Side-chain swaps in a nanobody against a STAS domain protein

The target is a STAS domain-containing protein from the bacterium Dactylosporangium, and the sequence used here may represent just one domain of it.

Target sequence: MTAERAPQEPATPTAASPAGHVEVLVTERLDVASVRRCQAMLAHALSRHPARLIVDLSRCSGIDATGIGVLLDAHRALWRQGSRLTLRAVPPEVWRMFVLARVDHVFDVVAQESAAAVPPQAG

Starting nanobody (VHH) sequence: QVQLQESGGGLVQAGGSLRLSCTASGRTSSINYMGWFRQAPGKEREFVATVSLVFDYADYADSVKGRFTISRDNAKNTVYLQMNSLKPEDTAVYYCAAFEFALFYTEEEVDYWGQGTQVTVSS

The predicted pose of the binder on its target:
Amino acid sequence: MTAERAPQEPATPTAASPAGHVEVLVTERLDVASVRRCQAMLAHALSRHPARLIVDLSRCSGIDATGIGVLLDAHRALWRQGSRLTLRAVPPEVWRMFVLARVDHVFDVVAQESAAAVPPQAG
Amino acid sequence: QVQLQESGGGLVQAGGSLRLSCTASGRTSSINYMGWFRQAPGKEREFVATVSLVFDYADYADSVKGRFTISRDNAKNTVYLQMNSLKPEDTAVYYCAAFEFALFYTEEEVDYWGQGTQVTVSS
């Protein structure tokens, strides 16, 4: 398949990596209002049997107990497949909710790479 | 509102097998997990098994791993608990349970309970 009509989500080129590496960008709150959309997105990603699923939370504006449950559900599913869930760029308010729910040690968490290269605000 | 209807309990000799079923009806679209808890006389209700309705993985209490299998049919409204190699210690009322979300599979996290079905394992 050539490069024509490929879905062009704004993911890093390595997000669709051929090494069984799948990335998903969360662009909304992870809460009761968005849970079904997030579940569908994650279920689709898991159906590709990735060696590692990266969930980027850099644009996630918040989370509640339902959203934490969705992440745990995906984490458990990946663990059963012998795979890893990694959360990237967890915002402080989401991290605080992880601490309050006592799941802050469950997830593999990494910082956003190359975040220091954020362009100046377009004036 | 979700309603849960169990069936399949009964009396069986040690080493025998039983299959429990539970059918969900009502507003089932909010349910992400279905499973089983059990309560032996004089004991607290304890987790037995669950299946994620979103990601299709199963989890089990250590005391039943290798002997019990949870599954669901294609309609996704019914779950089954196949109980093999039954022991007198498995004697309990078995409750179908449904969760909207679950962090630790505790009874406090269960949103809907069935009425329970008695399983009695004689030596």

The site is mostly helical, spanning target residues Arg36 to Leu46 and Ala65 to Arg80, along with Ala101 and the loop residues Arg102 and Val103. The nanobody approaches it with all three of its binding loops, CDR1, CDR2 and CDR3. Residues are numbered sequentially along each chain, without an antibody numbering scheme.

Nothing here has been measured: every structure and outcome comes from computational prediction. Each round makes a swap in the template, the best design so far, and is judged against it.

1. What happens when p.Phe101Thr replaces an aromatic ring in CDR3 with a small polar group? The nanobody is predicted to bind more tightly. Its Phe101 rests against the target's Ala65, Thr66 and Gly69, whereas threonine only grazes them. Losing contact can therefore accompany an improvement. The contacts alone do not explain it, though a bulky ring may sit awkwardly against this stretch of helix. Thr101 goes into the template.

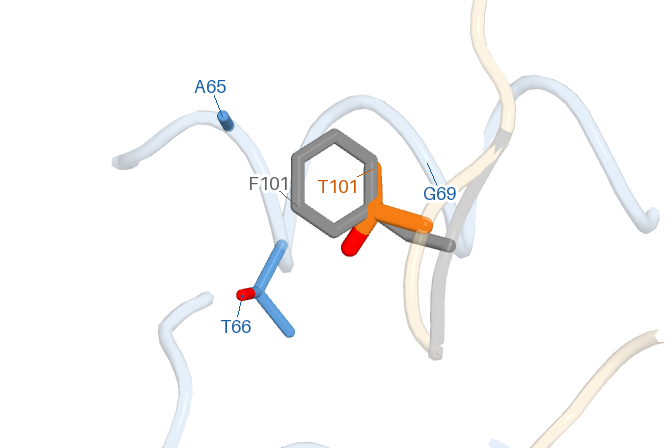
The p.Phe101Thr swap beside target Ala65, Thr66 and Gly69, with the old side chain in gray, the new one in orange and target residues in blue. In every panel, a dashed line is a polar contact in that particular model; the text follows the consensus of the predictions, so the two can differ.

2. How does CDR1 take p.Tyr33His, which trades one polar ring for a smaller one? The modelled interaction gets stronger. Tyrosine hydrogen-bonds to the target's Asp73 and Arg76, and histidine keeps the bond and packing with Asp73 while letting go of Arg76. Elsewhere, nanobody Ser52 loses its bond to Asp73, and nanobody Phe55 leaves target Ala74. One possible reading is that the shorter ring meets the aspartate's carboxylate at a more comfortable distance. His33 is carried forward.

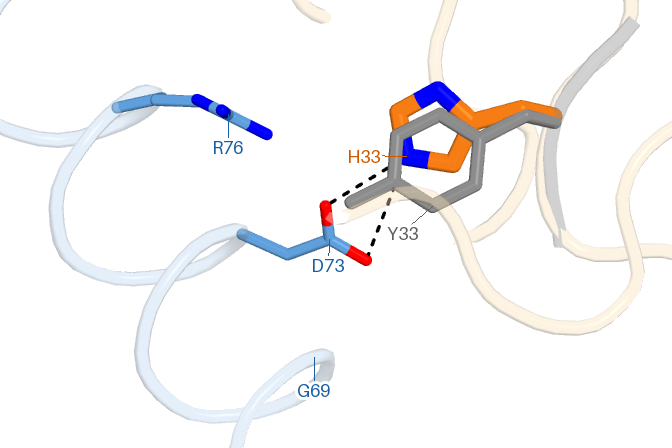
Nanobody position 33 in p.Tyr33His, with target Gly69, Asp73 and Arg76.

3. What does a proline do in CDR3, introduced by p.Ala102Pro? This variant underperforms in silico. The backbone of nanobody Ala102 hydrogen-bonds to target Arg76, but proline is left with only a glancing contact. The salt bridge from nanobody Asp59 to target Arg80 also disappears, although the Ser52 and Phe55 contacts lost in round 2 return. Proline restricts backbone angles and may hold the loop in a less suitable shape. The template keeps alanine.

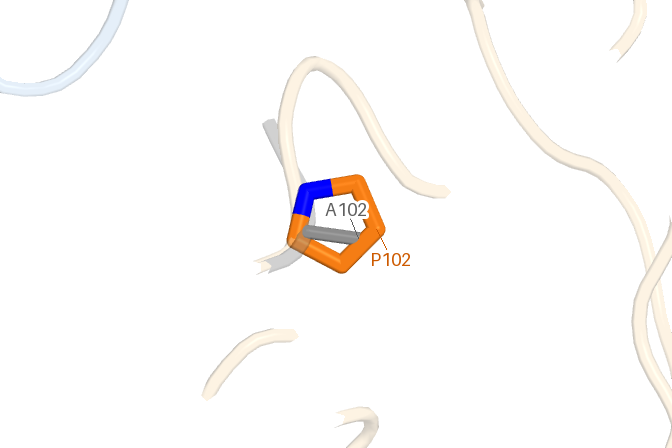
The p.Ala102Pro swap, with no target residue near enough to be drawn.

4. Further along CDR3, what follows from p.Phe104His? The swap is expected to enhance affinity. Phenylalanine lies against the target's Arg102 and Val103. Histidine gives up Val103, stays against Arg102 and adds a hydrogen bond to the backbone of target Ala101. The likely advantage is a flat ring that can still pack while offering a polar nitrogen to an exposed backbone group. His104 joins Thr101 and His33 in the template.

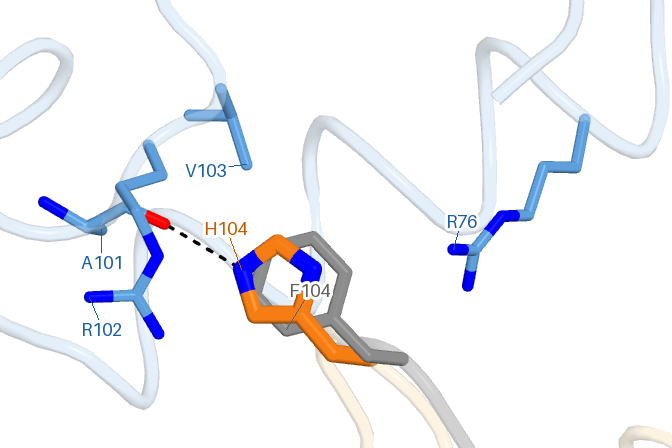
The two rings of p.Phe104His near target Arg76, Ala101, Arg102 and Val103.

5. Back in CDR1, how does the nonpolar replacement p.Asn32Leu fare? It ranks far worse. Asparagine hydrogen-bonds to target Gln39, while leucine, though similar in size, can only lean against it. A new hydrogen bond from nanobody Thr101 to target Thr66 does not make up the difference. Amides pair well with each other, and covering the glutamine's polar tip with hydrocarbon probably leaves it unsatisfied. Asn32 stays.

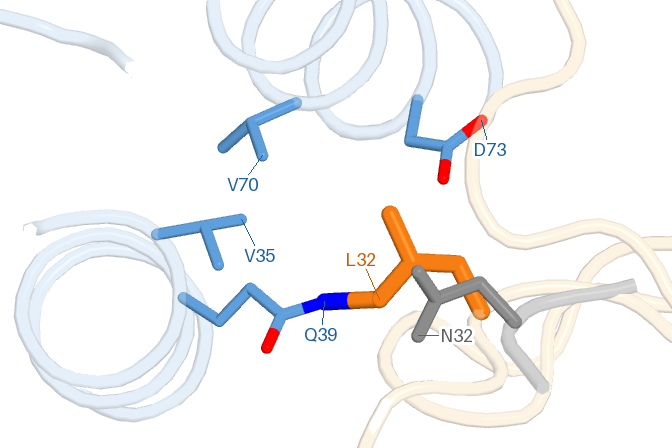
A view of p.Asn32Leu among target Val35, Gln39, Val70 and Asp73.

6. What is the effect of p.Leu103Met, an exchange of hydrophobic side chains in CDR3? The nanobody is predicted to bind more weakly. Both residues nestle against the target's Ile68 and Leu72, and both make a backbone hydrogen bond to Arg76, so the contacts give no explanation. Perhaps branched leucine matches this greasy patch more closely than flexible, unbranched methionine. The template is unchanged.

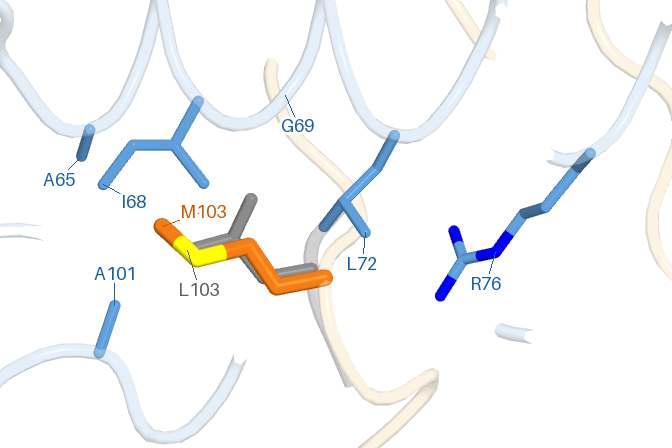
The p.Leu103Met swap, with target residues including Ile68, Leu72 and Arg76.

7. And an aromatic ring at the same position, p.Leu103Phe? The modelled interaction gets much weaker. Phenylalanine keeps leucine's contacts with target Ile68, Leu72 and Arg76, and also reaches target Ala65 and Ala101. Touching more of the target is no guarantee of a better fit. Taken with round 6, this suggests a space of a particular shape, which a broad, rigid ring may crowd. Leucine remains.

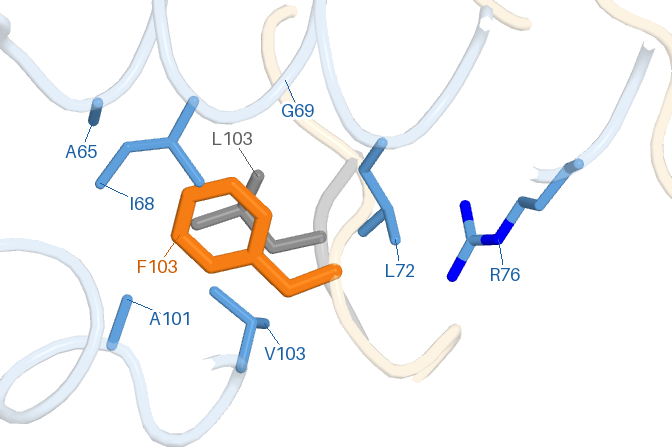
A close view of p.Leu103Phe, with target residues including Ala65, Ile68, Leu72 and Ala101.

8. Returning to CDR1, what comes of a charged side chain, p.Asn32Glu? This swap is expected to reduce affinity sharply. Asparagine has its hydrogen bond to target Gln39, but the glutamate variant cannot be placed on the target reliably, so its contacts are unknown. Glutamate is longer and would bring negative charge near target Asp73. Together with the leucine result, this points to a need for a short, neutral, polar group, and the template retains Asn32.

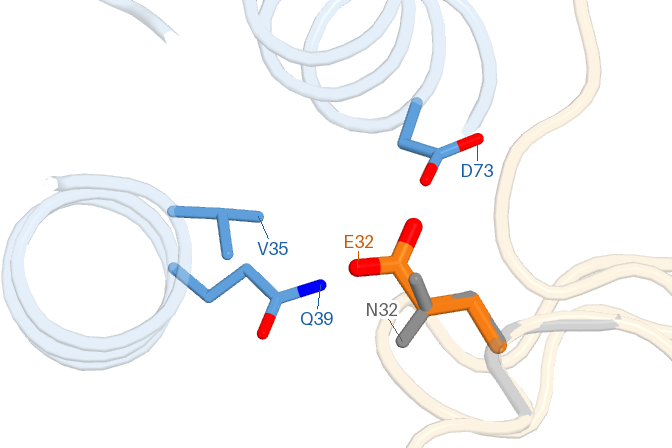
The p.Asn32Glu variant laid onto the template's pose, with target Val35, Gln39 and Asp73.

9. In CDR2, what does p.Ala58Ile bring? It underperforms in silico by a wide margin. Alanine and isoleucine both hydrogen-bond to target Arg80 through the backbone, so the contacts do not account for the drop. Isoleucine branches right next to the main chain, which might disturb the local shape of the nanobody. The swap is set aside.

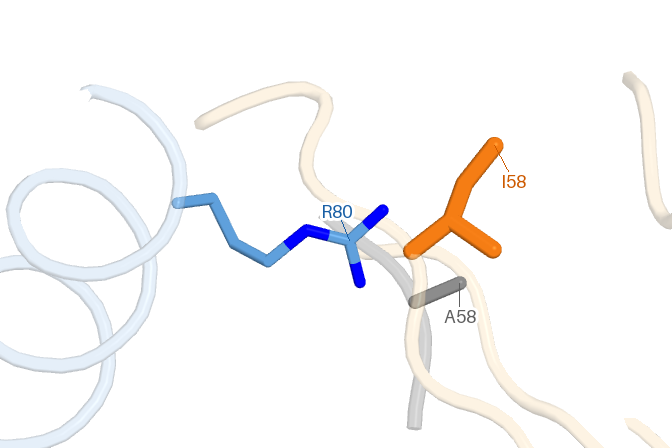
Nanobody position 58 in p.Ala58Ile, next to target Arg80.

10. How does an acid in CDR3, p.His104Asp, compare with the template? The variant is predicted to bind much more weakly. Histidine's bond to the backbone of target Ala101 and its packing against Arg102 both vanish, and aspartate merely brushes target Arg76. Nanobody Tyr105 also loses its hydrogen bond to Arg76. An acid might seem a natural partner for these arginines, yet no salt bridge forms here. Aspartate lacks both a ring and a side-chain hydrogen-bond donor, which may be why it trails histidine. His104 is kept.

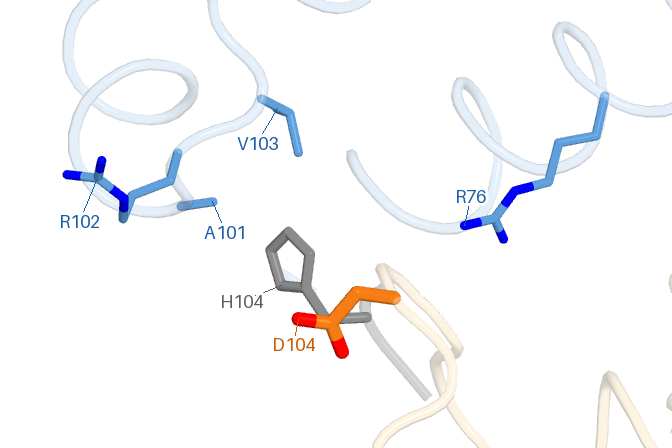
The p.His104Asp swap alongside target Arg76, Ala101, Arg102 and Val103.

11. What if a CDR3 side chain is removed altogether, as in p.Leu103Gly? The design ranks far worse, and no dependable binding pose emerges. Glycine has nothing to put in leucine's place against target Ile68 and Leu72, and it probably loosens the loop as well. Leucine thus appears to be a hydrophobic anchor, with a shape that methionine and phenylalanine cannot match. It stays in the template.

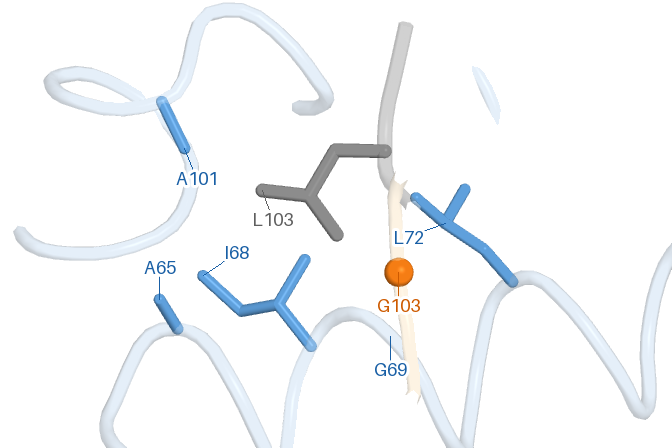
Position 103 in p.Leu103Gly, with target Ala65, Ile68, Gly69, Leu72 and Ala101.

12. Round 1 turned a phenylalanine into threonine, so what does the same exchange do in CDR2, as p.Phe55Thr? Here the modelled interaction gets far weaker, and the variant's position on the target becomes uncertain. Nanobody Phe55 spreads across the target's Gln39, Leu42, Ala43, Leu46 and Asp73, where two helices run together. Threonine is presumably too small and polar to cover this largely hydrophobic surface. The value of a swap depends on its surroundings, and Phe55 is retained.

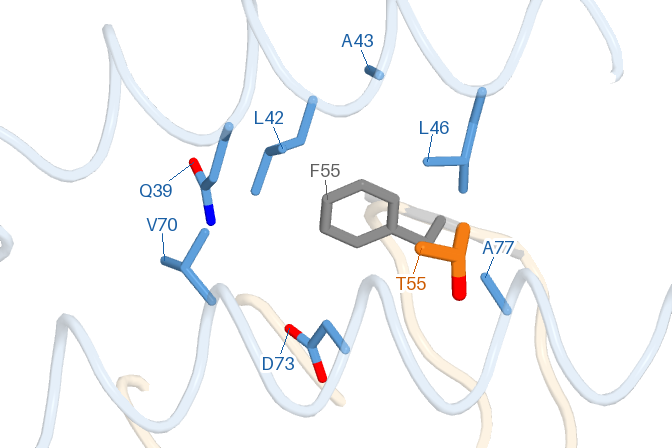
The p.Phe55Thr variant superposed on the template's pose, with target residues including Gln39, Leu42, Ala43, Leu46 and Asp73.

13. What does an extra methyl group in CDR1, p.Ser29Thr, amount to? The variant ranks about level with the template. Serine makes only slight contact with target Arg36, whereas the threonine variant forms a backbone hydrogen bond to it. That bond brings no evident benefit, perhaps because at the rim of the site water competes well for the arginine. The template keeps serine.

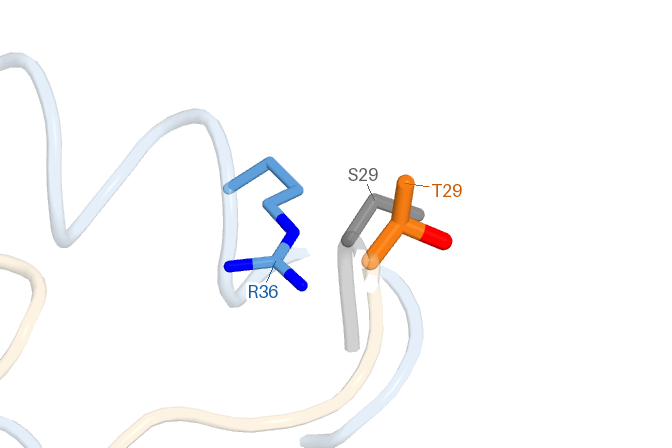
The p.Ser29Thr swap beside target Arg36.

14. What happens when p.Tyr105Phe takes a hydroxyl off a CDR3 ring? It is expected to reduce affinity. Either ring lies against target Arg76, but only tyrosine hydrogen-bonds to it. Nanobody His104 also slips away from target Arg102, while nanobody Thr101 gains a hydrogen bond and packing with target Thr66. The hydroxyl seems to help secure the arginine and may steady this part of the loop. Tyr105 stays.

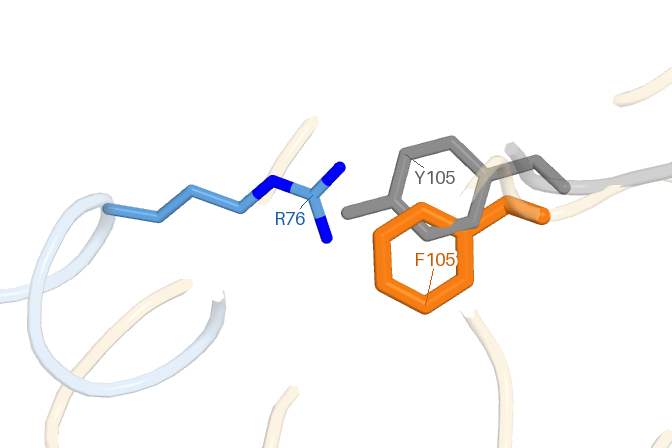
The rings of p.Tyr105Phe with target Arg76.

15. What about adding a hydroxyl in CDR2, through p.Phe55Tyr? Predicted binding is essentially unchanged. Tyrosine keeps the target's Ala43, Leu46 and Asp73 but trades Gln39 and Leu42 for Ala74 and Ala77. On the nanobody, Ser52 takes over from His33 in bonding to target Asp73, and Tyr57 gains packing with target Arg80. Set beside round 12, this suggests that a large ring matters more than its exact seat. With no clear gain, phenylalanine remains.

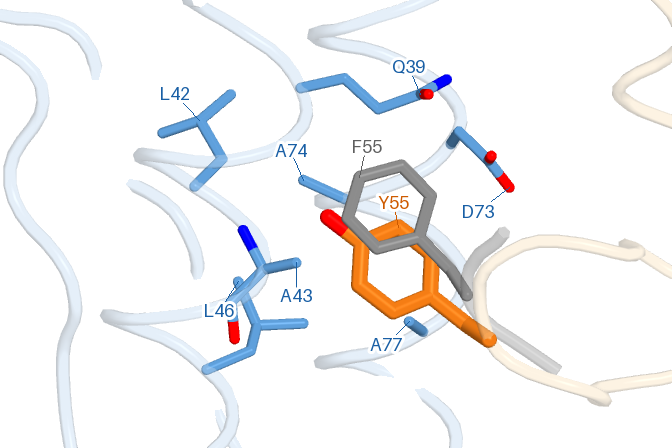
The p.Phe55Tyr swap among target Gln39, Leu42, Ala43, Leu46, Asp73, Ala74 and Ala77.

16. How does the design respond when p.Asp59Ala removes a charge from CDR2? It ranks worse. Aspartate forms a salt bridge with target Arg80, and alanine makes no lasting contact with the target. The charge pair therefore appears useful. Unlike the aspartate of round 10, this one is positioned to meet an arginine, and the template keeps it.

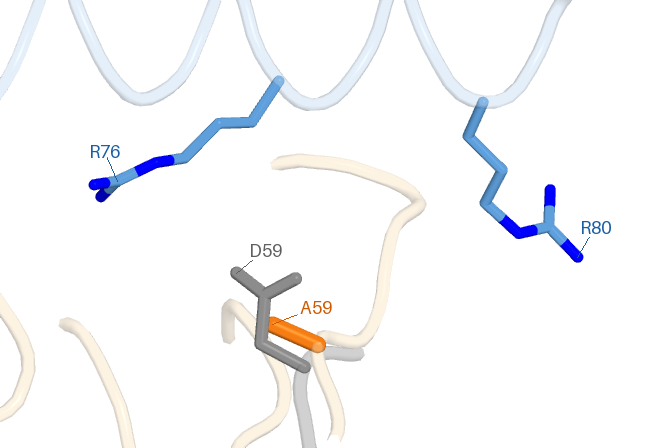
Nanobody position 59 in p.Asp59Ala, with target Arg76 and Arg80.

17. Next door in CDR2, what does an added acid, p.Ala58Glu, do? It performs much like the template in silico. The backbone hydrogen bond to target Arg80 persists, and nanobody Tyr57 gains packing against that arginine, but the glutamate forms no salt bridge. Since this longer side chain is tolerated, the trouble in round 9 more likely comes from isoleucine's branching or greasiness than from size alone. Alanine is kept.

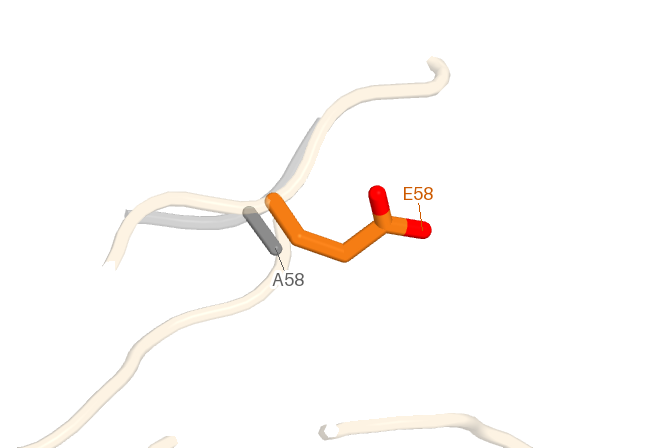
The p.Ala58Glu swap, shown without target residues because none is close enough.

The best design overall is the template established in round 4, p.Tyr33His/p.Phe101Thr/p.Phe104His. It ranks far better than the starting nanobody, and its interface is predicted with confidence.

Final nanobody sequence: QVQLQESGGGLVQAGGSLRLSCTASGRTSSINHMGWFRQAPGKEREFVATVSLVFDYADYADSVKGRFTISRDNAKNTVYLQMNSLKPEDTAVYYCAAFETALHYTEEEVDYWGQGTQVTVSS

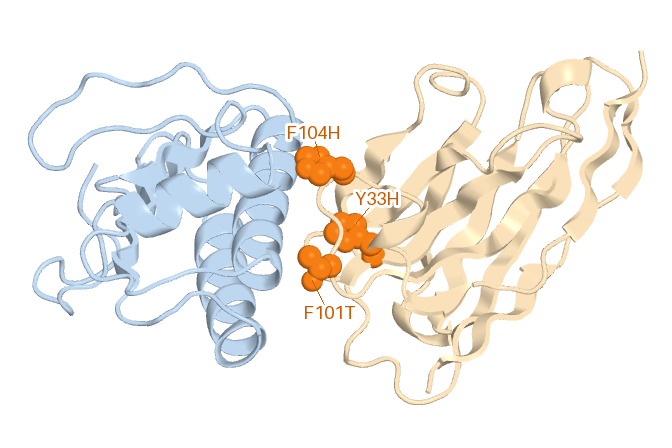
The whole final complex, with the target in pale blue, the nanobody in pale orange and the side chains that differ from the start as orange spheres.

What, then, does this target want from a binder? The predictions favor two hydrophobic anchors: an aromatic ring at nanobody position 55, either phenylalanine or tyrosine, over target Ala43 and Leu46, and leucine at position 103 against target Ile68 and Leu72. Around these they favor well-placed polar partners, with nanobody Asn32 facing target Gln39, His33 facing Asp73, Asp59 facing Arg80, His104 facing the Ala101 backbone and Tyr105 facing Arg76. Nanobody Val54 and Tyr57 also line the interface, but their side-chain needs are untested.

The predictions prefer threonine to phenylalanine at nanobody position 101, and they tolerate threonine at 29 and glutamate at 58. They argue against shrinking either anchor, reshaping Leu103, or stripping the polar groups from Asp59 and Tyr105. They also disfavor leucine or glutamate at 32, isoleucine at 58, proline at 102 and aspartate at 104. Across the site, they reward side chains whose shape and polarity suit their neighbors, whether or not that means touching more of the target.